The starting design is a 69-residue minibinder modelled against Methyltransferase type 11 from Polynucleobacter necessarius.

Target: MSFADATQLWNERFDREEFIFGKEPNEYLVDKATQYLKPEYKALCIADGEGRNGVWLAKQGMQVVGFDASDIALAKAKQFAKDNQAKVEYSFSDTDSFNWQKNTYDAVVGIFIQLADPEMRERIFKQTYEMLKPGGICILQGYTPKQLEYKTGGPSLIEHLYTEELS

Starting design: HREREEEVFGLLLRVDEEGGERHVELELDASGPSLEEIKRIVNRMFEELERRNRERRREERERRERERR

Folding the sequences together gives this model.
Amino acid sequence: MSFADATQLWNERFDREEFIFGKEPNEYLVDKATQYLKPEYKALCIADGEGRNGVWLAKQGMQVVGFDASDIALAKAKQFAKDNQAKVEYSFSDTDSFNWQKNTYDAVVGIFIQLADPEMRERIFKQTYEMLKPGGICILQGYTPKQLEYKTGGPSLIEHLYTEELS
Amino acid sequence: HREREEEVFGLLLRVDEEGGERHVELELDASGPSLEEIKRIVNRMFEELERRNRERRREERERRERERR
């Protein structure tokens, strides 16, 4: 899927007044950030969408960078940040076009990102590992293999999807 | 976009550096029937990162040893 294709798909989903995922931060993120993240950390939010997680992190005192492939979502996120007196640096990007710089972030956050594709999963994991500073933290949340089975039609399809991870 | 059939996992990765080497610690938060599959996936990704780090260090040592001979 190209960047332009991802933009069109997500824009259709985000093109409404309501926040699709609400305005509250993800509970797993809150739990782990409270334990491990600190004010003044530089944090990256992968696919931040409408901003619920990135804005919350900024309100905790962090320097937040976020990106998303939907410019409609980003417009909503920027307004949401403004409404909460929070500063977040948002970029219009997908995971392949984002500038993944080594040793840049204290924290990387990816909530409900798609981890079903083994090749994309490997790229995200490797990129996250490389761009974290020593002592850095990555917080990821994804769907389990069982959720993929429901969407793809059976246990044998799940086994096929994960076979390429052996490389 | 499905309501009740969602089963999610959380993964926390910590990167430490000691003696010029990077180390990764993982904390997995998952439950249910998919737990063992999630563990295998996470462990495989972790092992691949460590394998590549070991290969890079081995190549570095071999290059230095050739230069001294």

The binder's first strand pairs through backbone hydrogen bonds with the target strand spanning Gly135 to Gly142. Its second strand reaches target Tyr28, Lys32 and Tyr129, while its helix lies along the target helix bearing Arg121, Phe125 and Tyr129. All structures and binding changes here are computed, and none has been checked by experiment.

Each step mutates the parent sequence, the best binder so far, which changes only when a mutation is said to be kept.

## Step 1: Position 14

Binder Arg14, in the first strand, rests against target Tyr36 and Ile137. What does p.Arg14Lys do?

Result: It is predicted to be harmless, but no better. Lysine touches only Ile137, suggesting that the Tyr36 contact adds little.

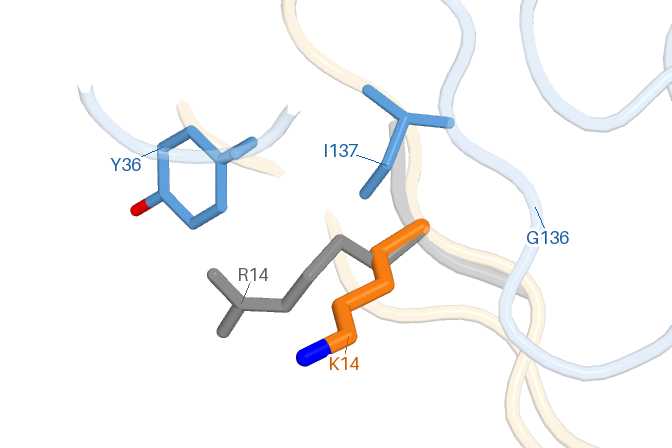
The p.Arg14Lys site, with the old side chain gray, the new one orange, and target Tyr36, Gly136 and Ile137 blue. Only one of the repeated predictions is pictured each time, with dashes for its possible hydrogen bonds; a bond that most other predictions lack is treated as absent in the text.

## Step 2: Position 49

In the binder helix, Leu49 leans on target Tyr129. How does p.Leu49Ala fare?

Result: The change is computed to be unfavorable. Alanine makes no lasting contact, and although binder Phe46 and Glu50 gain some, the ring probably loses useful hydrophobic cover.

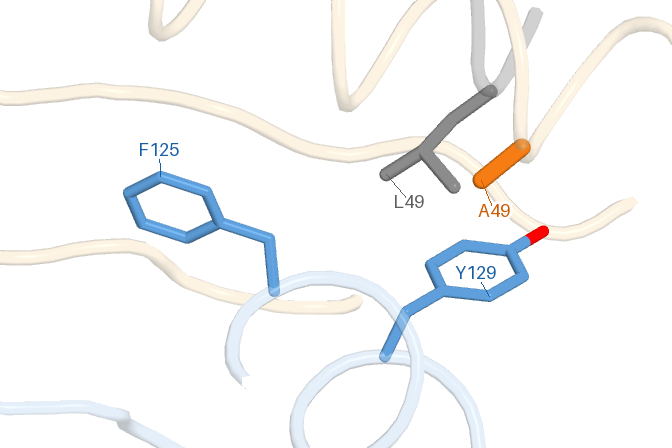
The p.Leu49Ala site beside target Phe125 and Tyr129.

## Step 3: Position 22

Binder Arg22, in the second strand, lies against target Tyr129 and hydrogen-bonds to target Asn103 and the backbones of Tyr129 and Leu132. What follows from p.Arg22Ala?

Result: It is predicted to be severely damaging. The binder cannot be placed reliably, likely because a methyl group supplies none of arginine's hydrogen bonds.

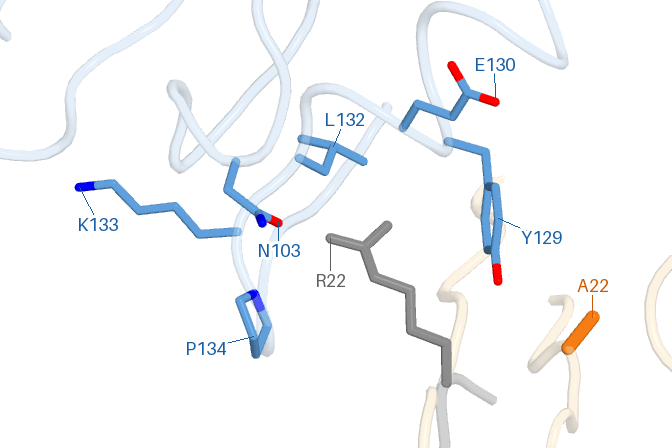
The p.Arg22Ala variant laid onto the parent pose, near target Asn103, Tyr129 and Leu132.

## Step 4: Position 17

Binder Glu17, in the first strand, touches target Pro134. Does p.Glu17Asp matter?

Result: It is expected neither to help nor to hurt. The binder shifts and aspartate still reaches Pro134, so the extra length seems unnecessary.

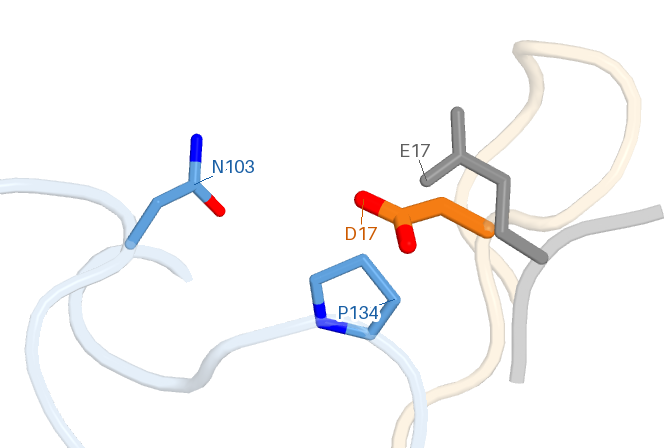
The p.Glu17Asp site with target Asn103 and Pro134.

## Step 5: Positions 9, 11 and 15

Binder Phe9, Leu11 and Val15 all join the strand pairing. Phe9 covers target Gly142 to Thr144, Leu11 meets target Leu140, and Val15 meets target Leu132. What comes of p.Phe9Thr/p.Leu11Phe/p.Val15Leu?

Result: The combination is computed to be strongly unfavorable, leaving no trustworthy binding arrangement. Lost aromatic packing or added crowding may disturb the pairing, but no single mutation can be blamed.

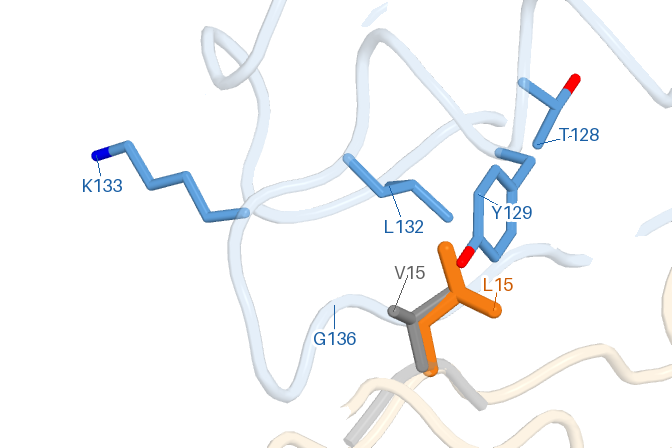
The p.Val15Leu site among target Tyr129, Leu132 and Gly136.

## Step 6: Position 6

Binder Glu6, in the opening loop, contacts target Tyr143. What is the effect of p.Glu6Leu?

Result: Leucine is predicted to be tolerated, without benefit. In a shifted pose it touches target Tyr143 and Gln147, so the charge appears dispensable.

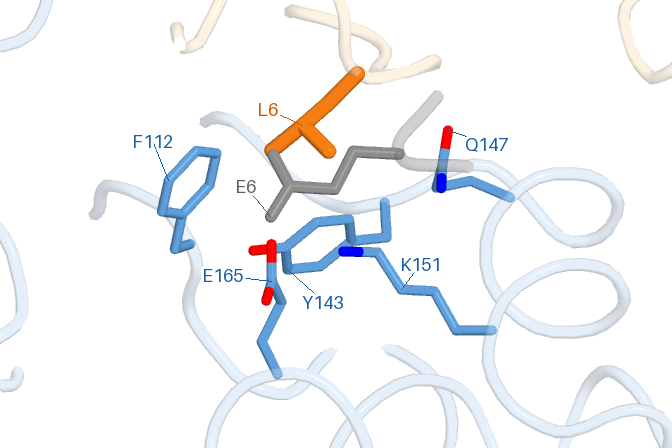
The p.Glu6Leu site near target Tyr143, Gln147 and Lys151.

## Step 7: Position 29

In the second strand, binder Asp29 touches target Tyr28 and forms a salt bridge with target Lys32. How does p.Asp29Glu compare?

Result: It is computed to be about neutral. The binder moves, and glutamate retains both interactions while reaching target Glu159. Its nearness to negatively charged target Asp31 may offset any gain.

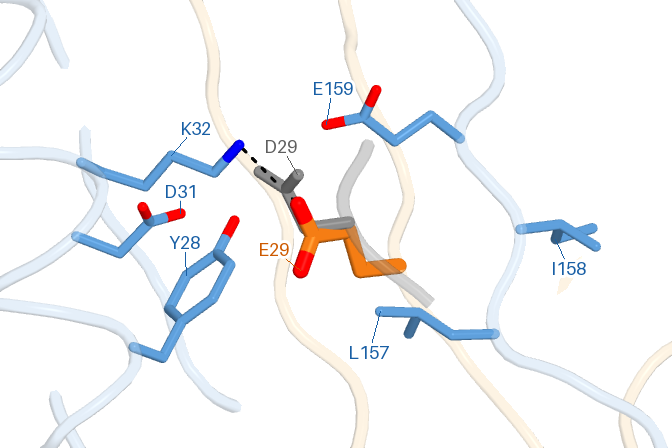
The p.Asp29Glu site with target Tyr28, Asp31, Lys32 and Glu159.

## Step 8: Position 10

Binder Gly10, in the first strand, only grazes target Tyr28, Leu140 and Gln141. What happens with p.Gly10Val?

Result: This is expected to hurt badly, and the binder's placement becomes uncertain. There is probably no room for a branched side chain where the strands pair.

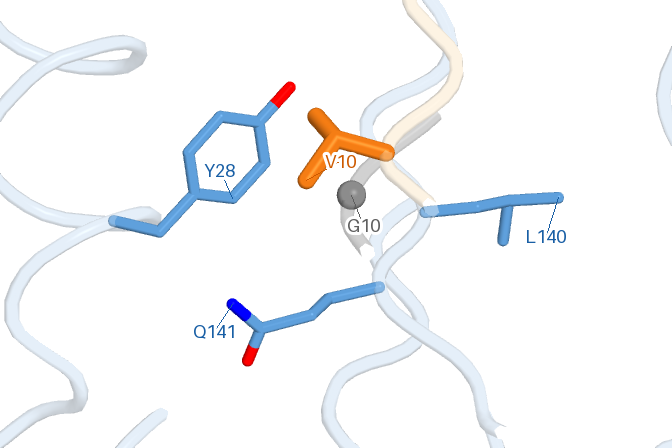
The p.Gly10Val site beside target Tyr28, Leu140 and Gln141.

## Step 9: Position 7

Binder Glu7, in the opening loop, rests on target Thr144 and hydrogen-bonds to it through both backbone and side chain. How does p.Glu7Tyr fare?

Result: Tyrosine is predicted to be harmful, and no dependable pose emerges. The bulky ring may fit poorly at this polar spot.

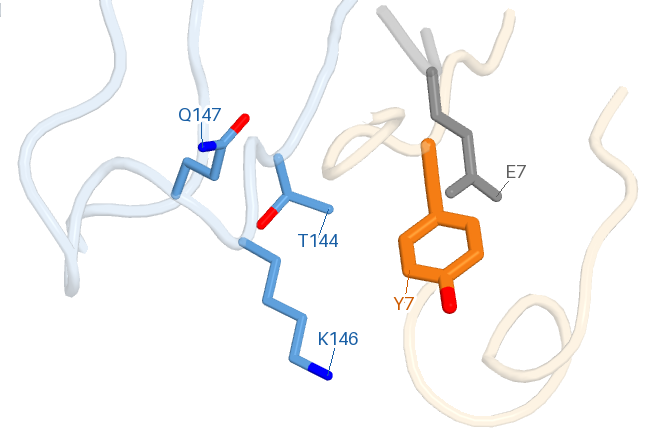
The p.Glu7Tyr site with target Thr144, Lys146 and Gln147.

## Step 10: Position 27

Binder Glu27, in the second strand, forms a salt bridge with target Lys32. What does p.Glu27Leu do?

Result: It is predicted to be highly damaging, with no convincing placement of the binder. Leucine cannot complement lysine's charge, suggesting that the bridge is an anchor.

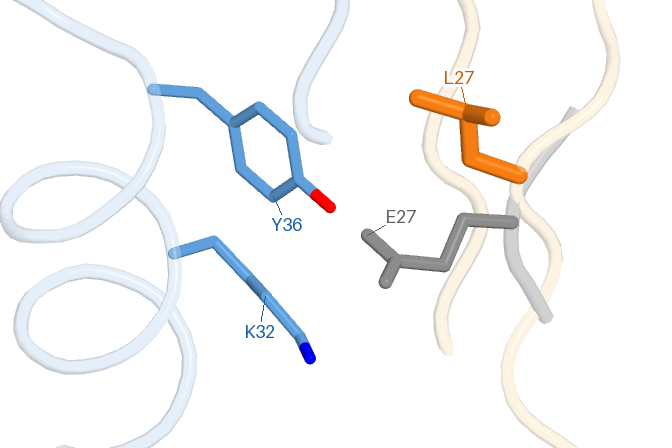
The p.Glu27Leu site near target Lys32 and Tyr36.

## Step 11: Position 48

Glu48, in the binder helix, has no consistent target contact. What does p.Glu48Leu do?

Result: It is computed to be favorable and is kept. Leucine settles against target Glu122 as the binder shifts, although binder Glu7 loses its side-chain hydrogen bond to target Thr144. The gain plausibly comes from added packing and removing a negative charge near Glu122.

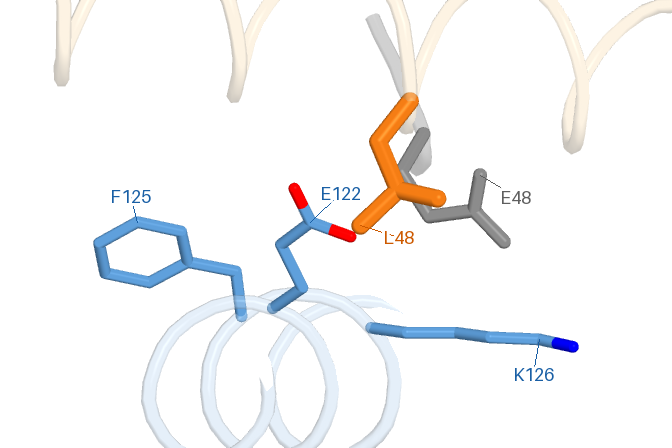
The p.Glu48Leu site with target Glu122, Phe125 and Lys126, the old binder laid onto the new pose.

## Step 12: Positions 15, 25 and 52

Binder Val15 pairs with target Gly135 and Gly136, and second-strand Glu25 brushes target Tyr162 and Thr163. In the binder helix, Arg52 touches target Tyr129, bridges to target Glu130 and sits near like-charged target Lys102. What follows from p.Val15Leu/p.Glu25Lys/p.Arg52Glu?

Result: Together they are predicted to be tolerated, with no advantage. Leu15 adds target Tyr129 and Leu132, Lys25 reaches target Glu165, and Glu52 meets target Lys126 and Tyr129. Target Glu130 now faces a like charge and loses its salt bridges, perhaps cancelling the new packing.

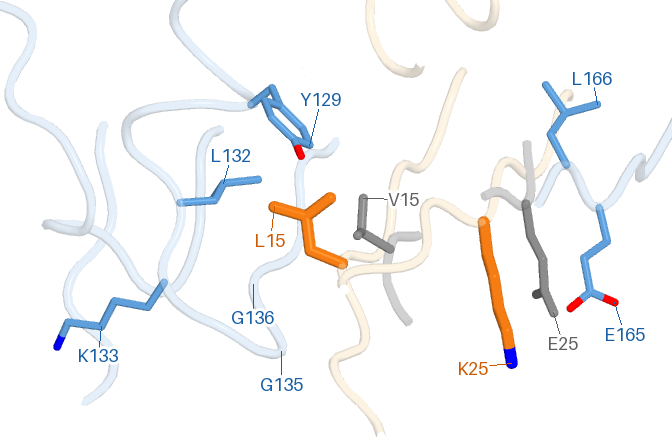
The p.Val15Leu/p.Glu25Lys sites with target Tyr129, Leu132 and Glu165.

## Step 13: Position 52

Binder Arg52 still lies on target Tyr129, attracted by target Glu130 and close to target Lys102. How does p.Arg52Ile compare?

Result: Isoleucine is expected to help and is kept. It nestles against target Lys126 and Tyr129. Nonpolar packing without charge repulsion seems to outweigh the lost salt bridges from binder Arg52 and Arg56 to Glu130.

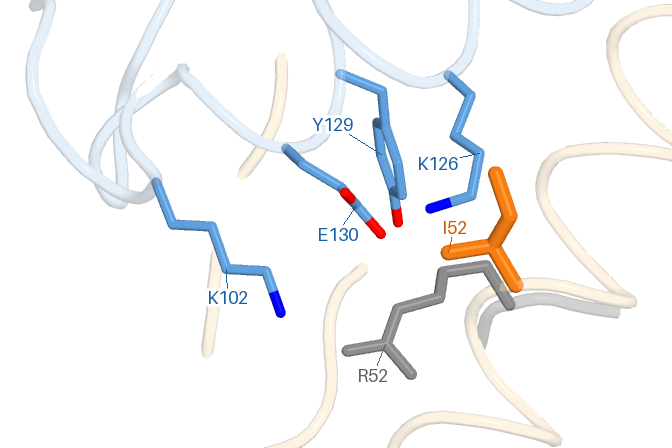
The p.Arg52Ile site among target Lys102, Lys126, Tyr129 and Glu130.

## Step 14: Position 1

His1, at the binder's tip, makes no sustained target contact. Does p.His1Ser matter?

Result: The swap is computed to be about neutral. Serine also stays clear of the target, which likely explains why.

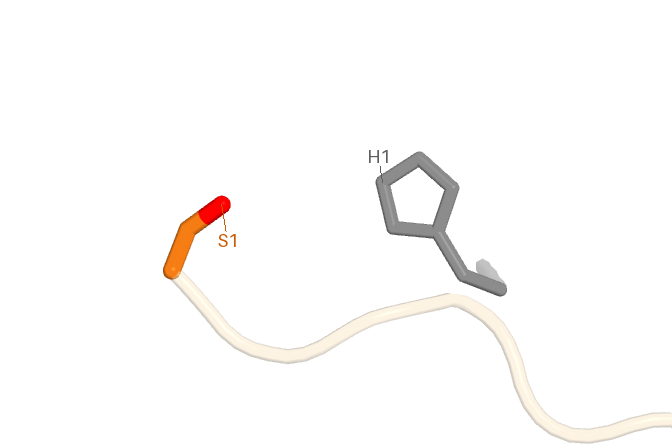
The p.His1Ser site, the old binder laid onto the new pose, with no target residue close enough to draw.

## Step 15: Position 53

Asn53, in the binder helix, touches and hydrogen-bonds to target Tyr129. What happens with p.Asn53Asp?

Result: It is predicted to be harmless, though no improvement. The pose moves and aspartate loses hold of Tyr129, so that bond appears nonessential.

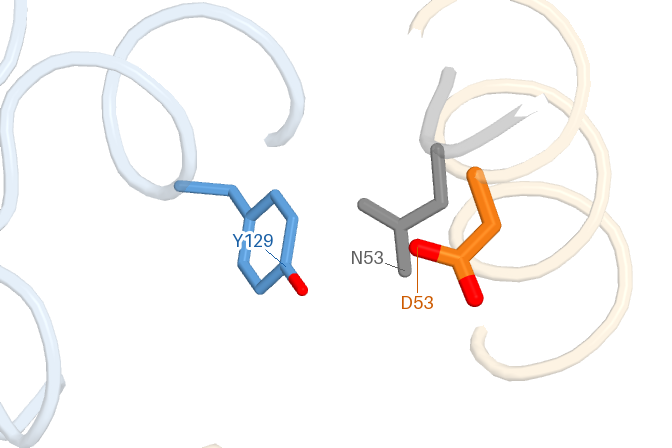
The p.Asn53Asp site beside target Tyr129.

## Step 16: Position 45

Met45, in the binder helix, presses against target Phe125. What is the effect of p.Met45Ser?

Result: Serine is expected to hurt. It still touches Phe125 in an altered pose, but a small polar group probably covers the ring less well than methionine.

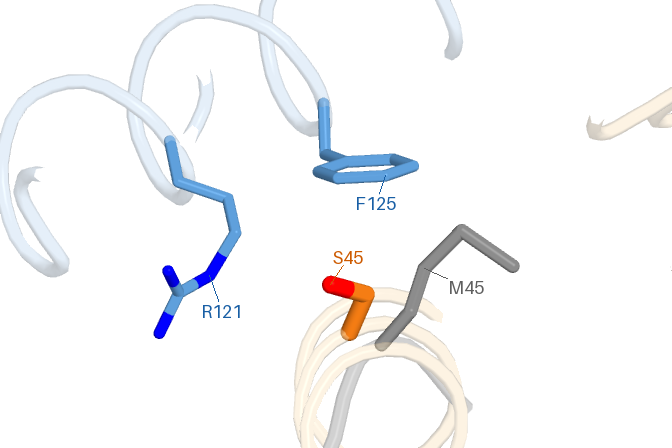
The p.Met45Ser site with target Arg121 and Phe125.

## Step 17: Positions 15, 49 and 53

Binder Val15, Leu49 and Asn53 all touch target Tyr129, with Asn53 also hydrogen-bonding to it. What comes of p.Val15Ile/p.Leu49Phe/p.Asn53Asp?

Result: The set is predicted to be advantageous and is kept. All three still meet Tyr129, Ile15 adds target Leu132, Phe49 adds target Phe125, and Asp53 retains the hydrogen bond. Since p.Asn53Asp alone changes little, fuller hydrophobic packing is the likelier cause, though the individual contributions cannot be separated.

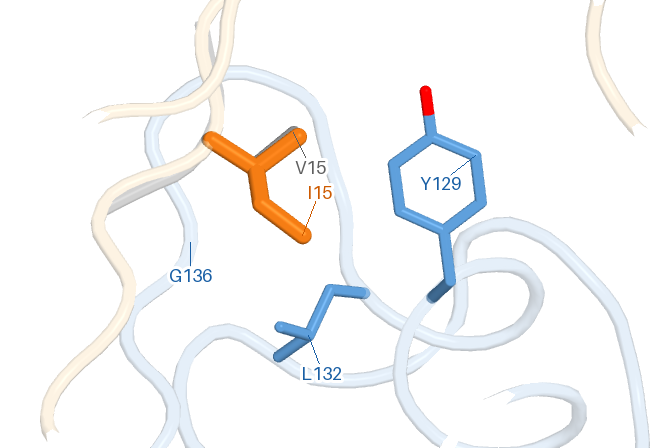
The p.Val15Ile site near target Tyr129, Leu132 and Gly136.

## What the predictions favor

The best design carries p.Val15Ile/p.Glu48Leu/p.Leu49Phe/p.Arg52Ile/p.Asn53Asp. It is computed to be far more favorable than the start, with a confidently modelled interface.

Final design: HREREEEVFGLLLRIDEEGGERHVELELDASGPSLEEIKRIVNRMFELFERIDRERRREERERRERERR

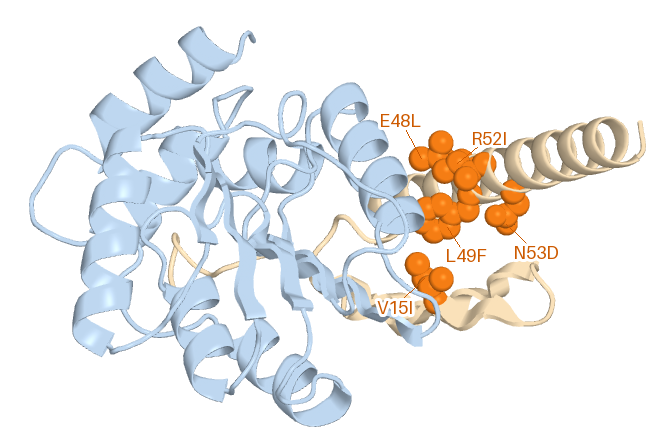
The final complex, with the target pale blue, the binder pale orange and the changed side chains as orange spheres.

The predictions favor a binder strand paired with target Gly135 to Gly142, with glycine at binder position 10 and, in the best design, hydrophobic Phe9, Leu11 and Ile15. They also favor retaining the binder's polar anchors: Arg22 for hydrogen bonds around target Tyr129, and Glu27 opposite target Lys32.

On the binder helix, they favor substantial nonpolar side chains at 45, 48, 49 and 52, covering target Phe125 and Tyr129 and lying against target Glu122 and Lys126. Binder positions 1, 6, 14, 17, 29 and 53 accept the substitutions tried. The changes to avoid, as modelled, are small residues at 45 or 49, a branched side chain at 10, tyrosine at 7, the combined p.Phe9Thr/p.Leu11Phe/p.Val15Leu, and loss of either polar anchor.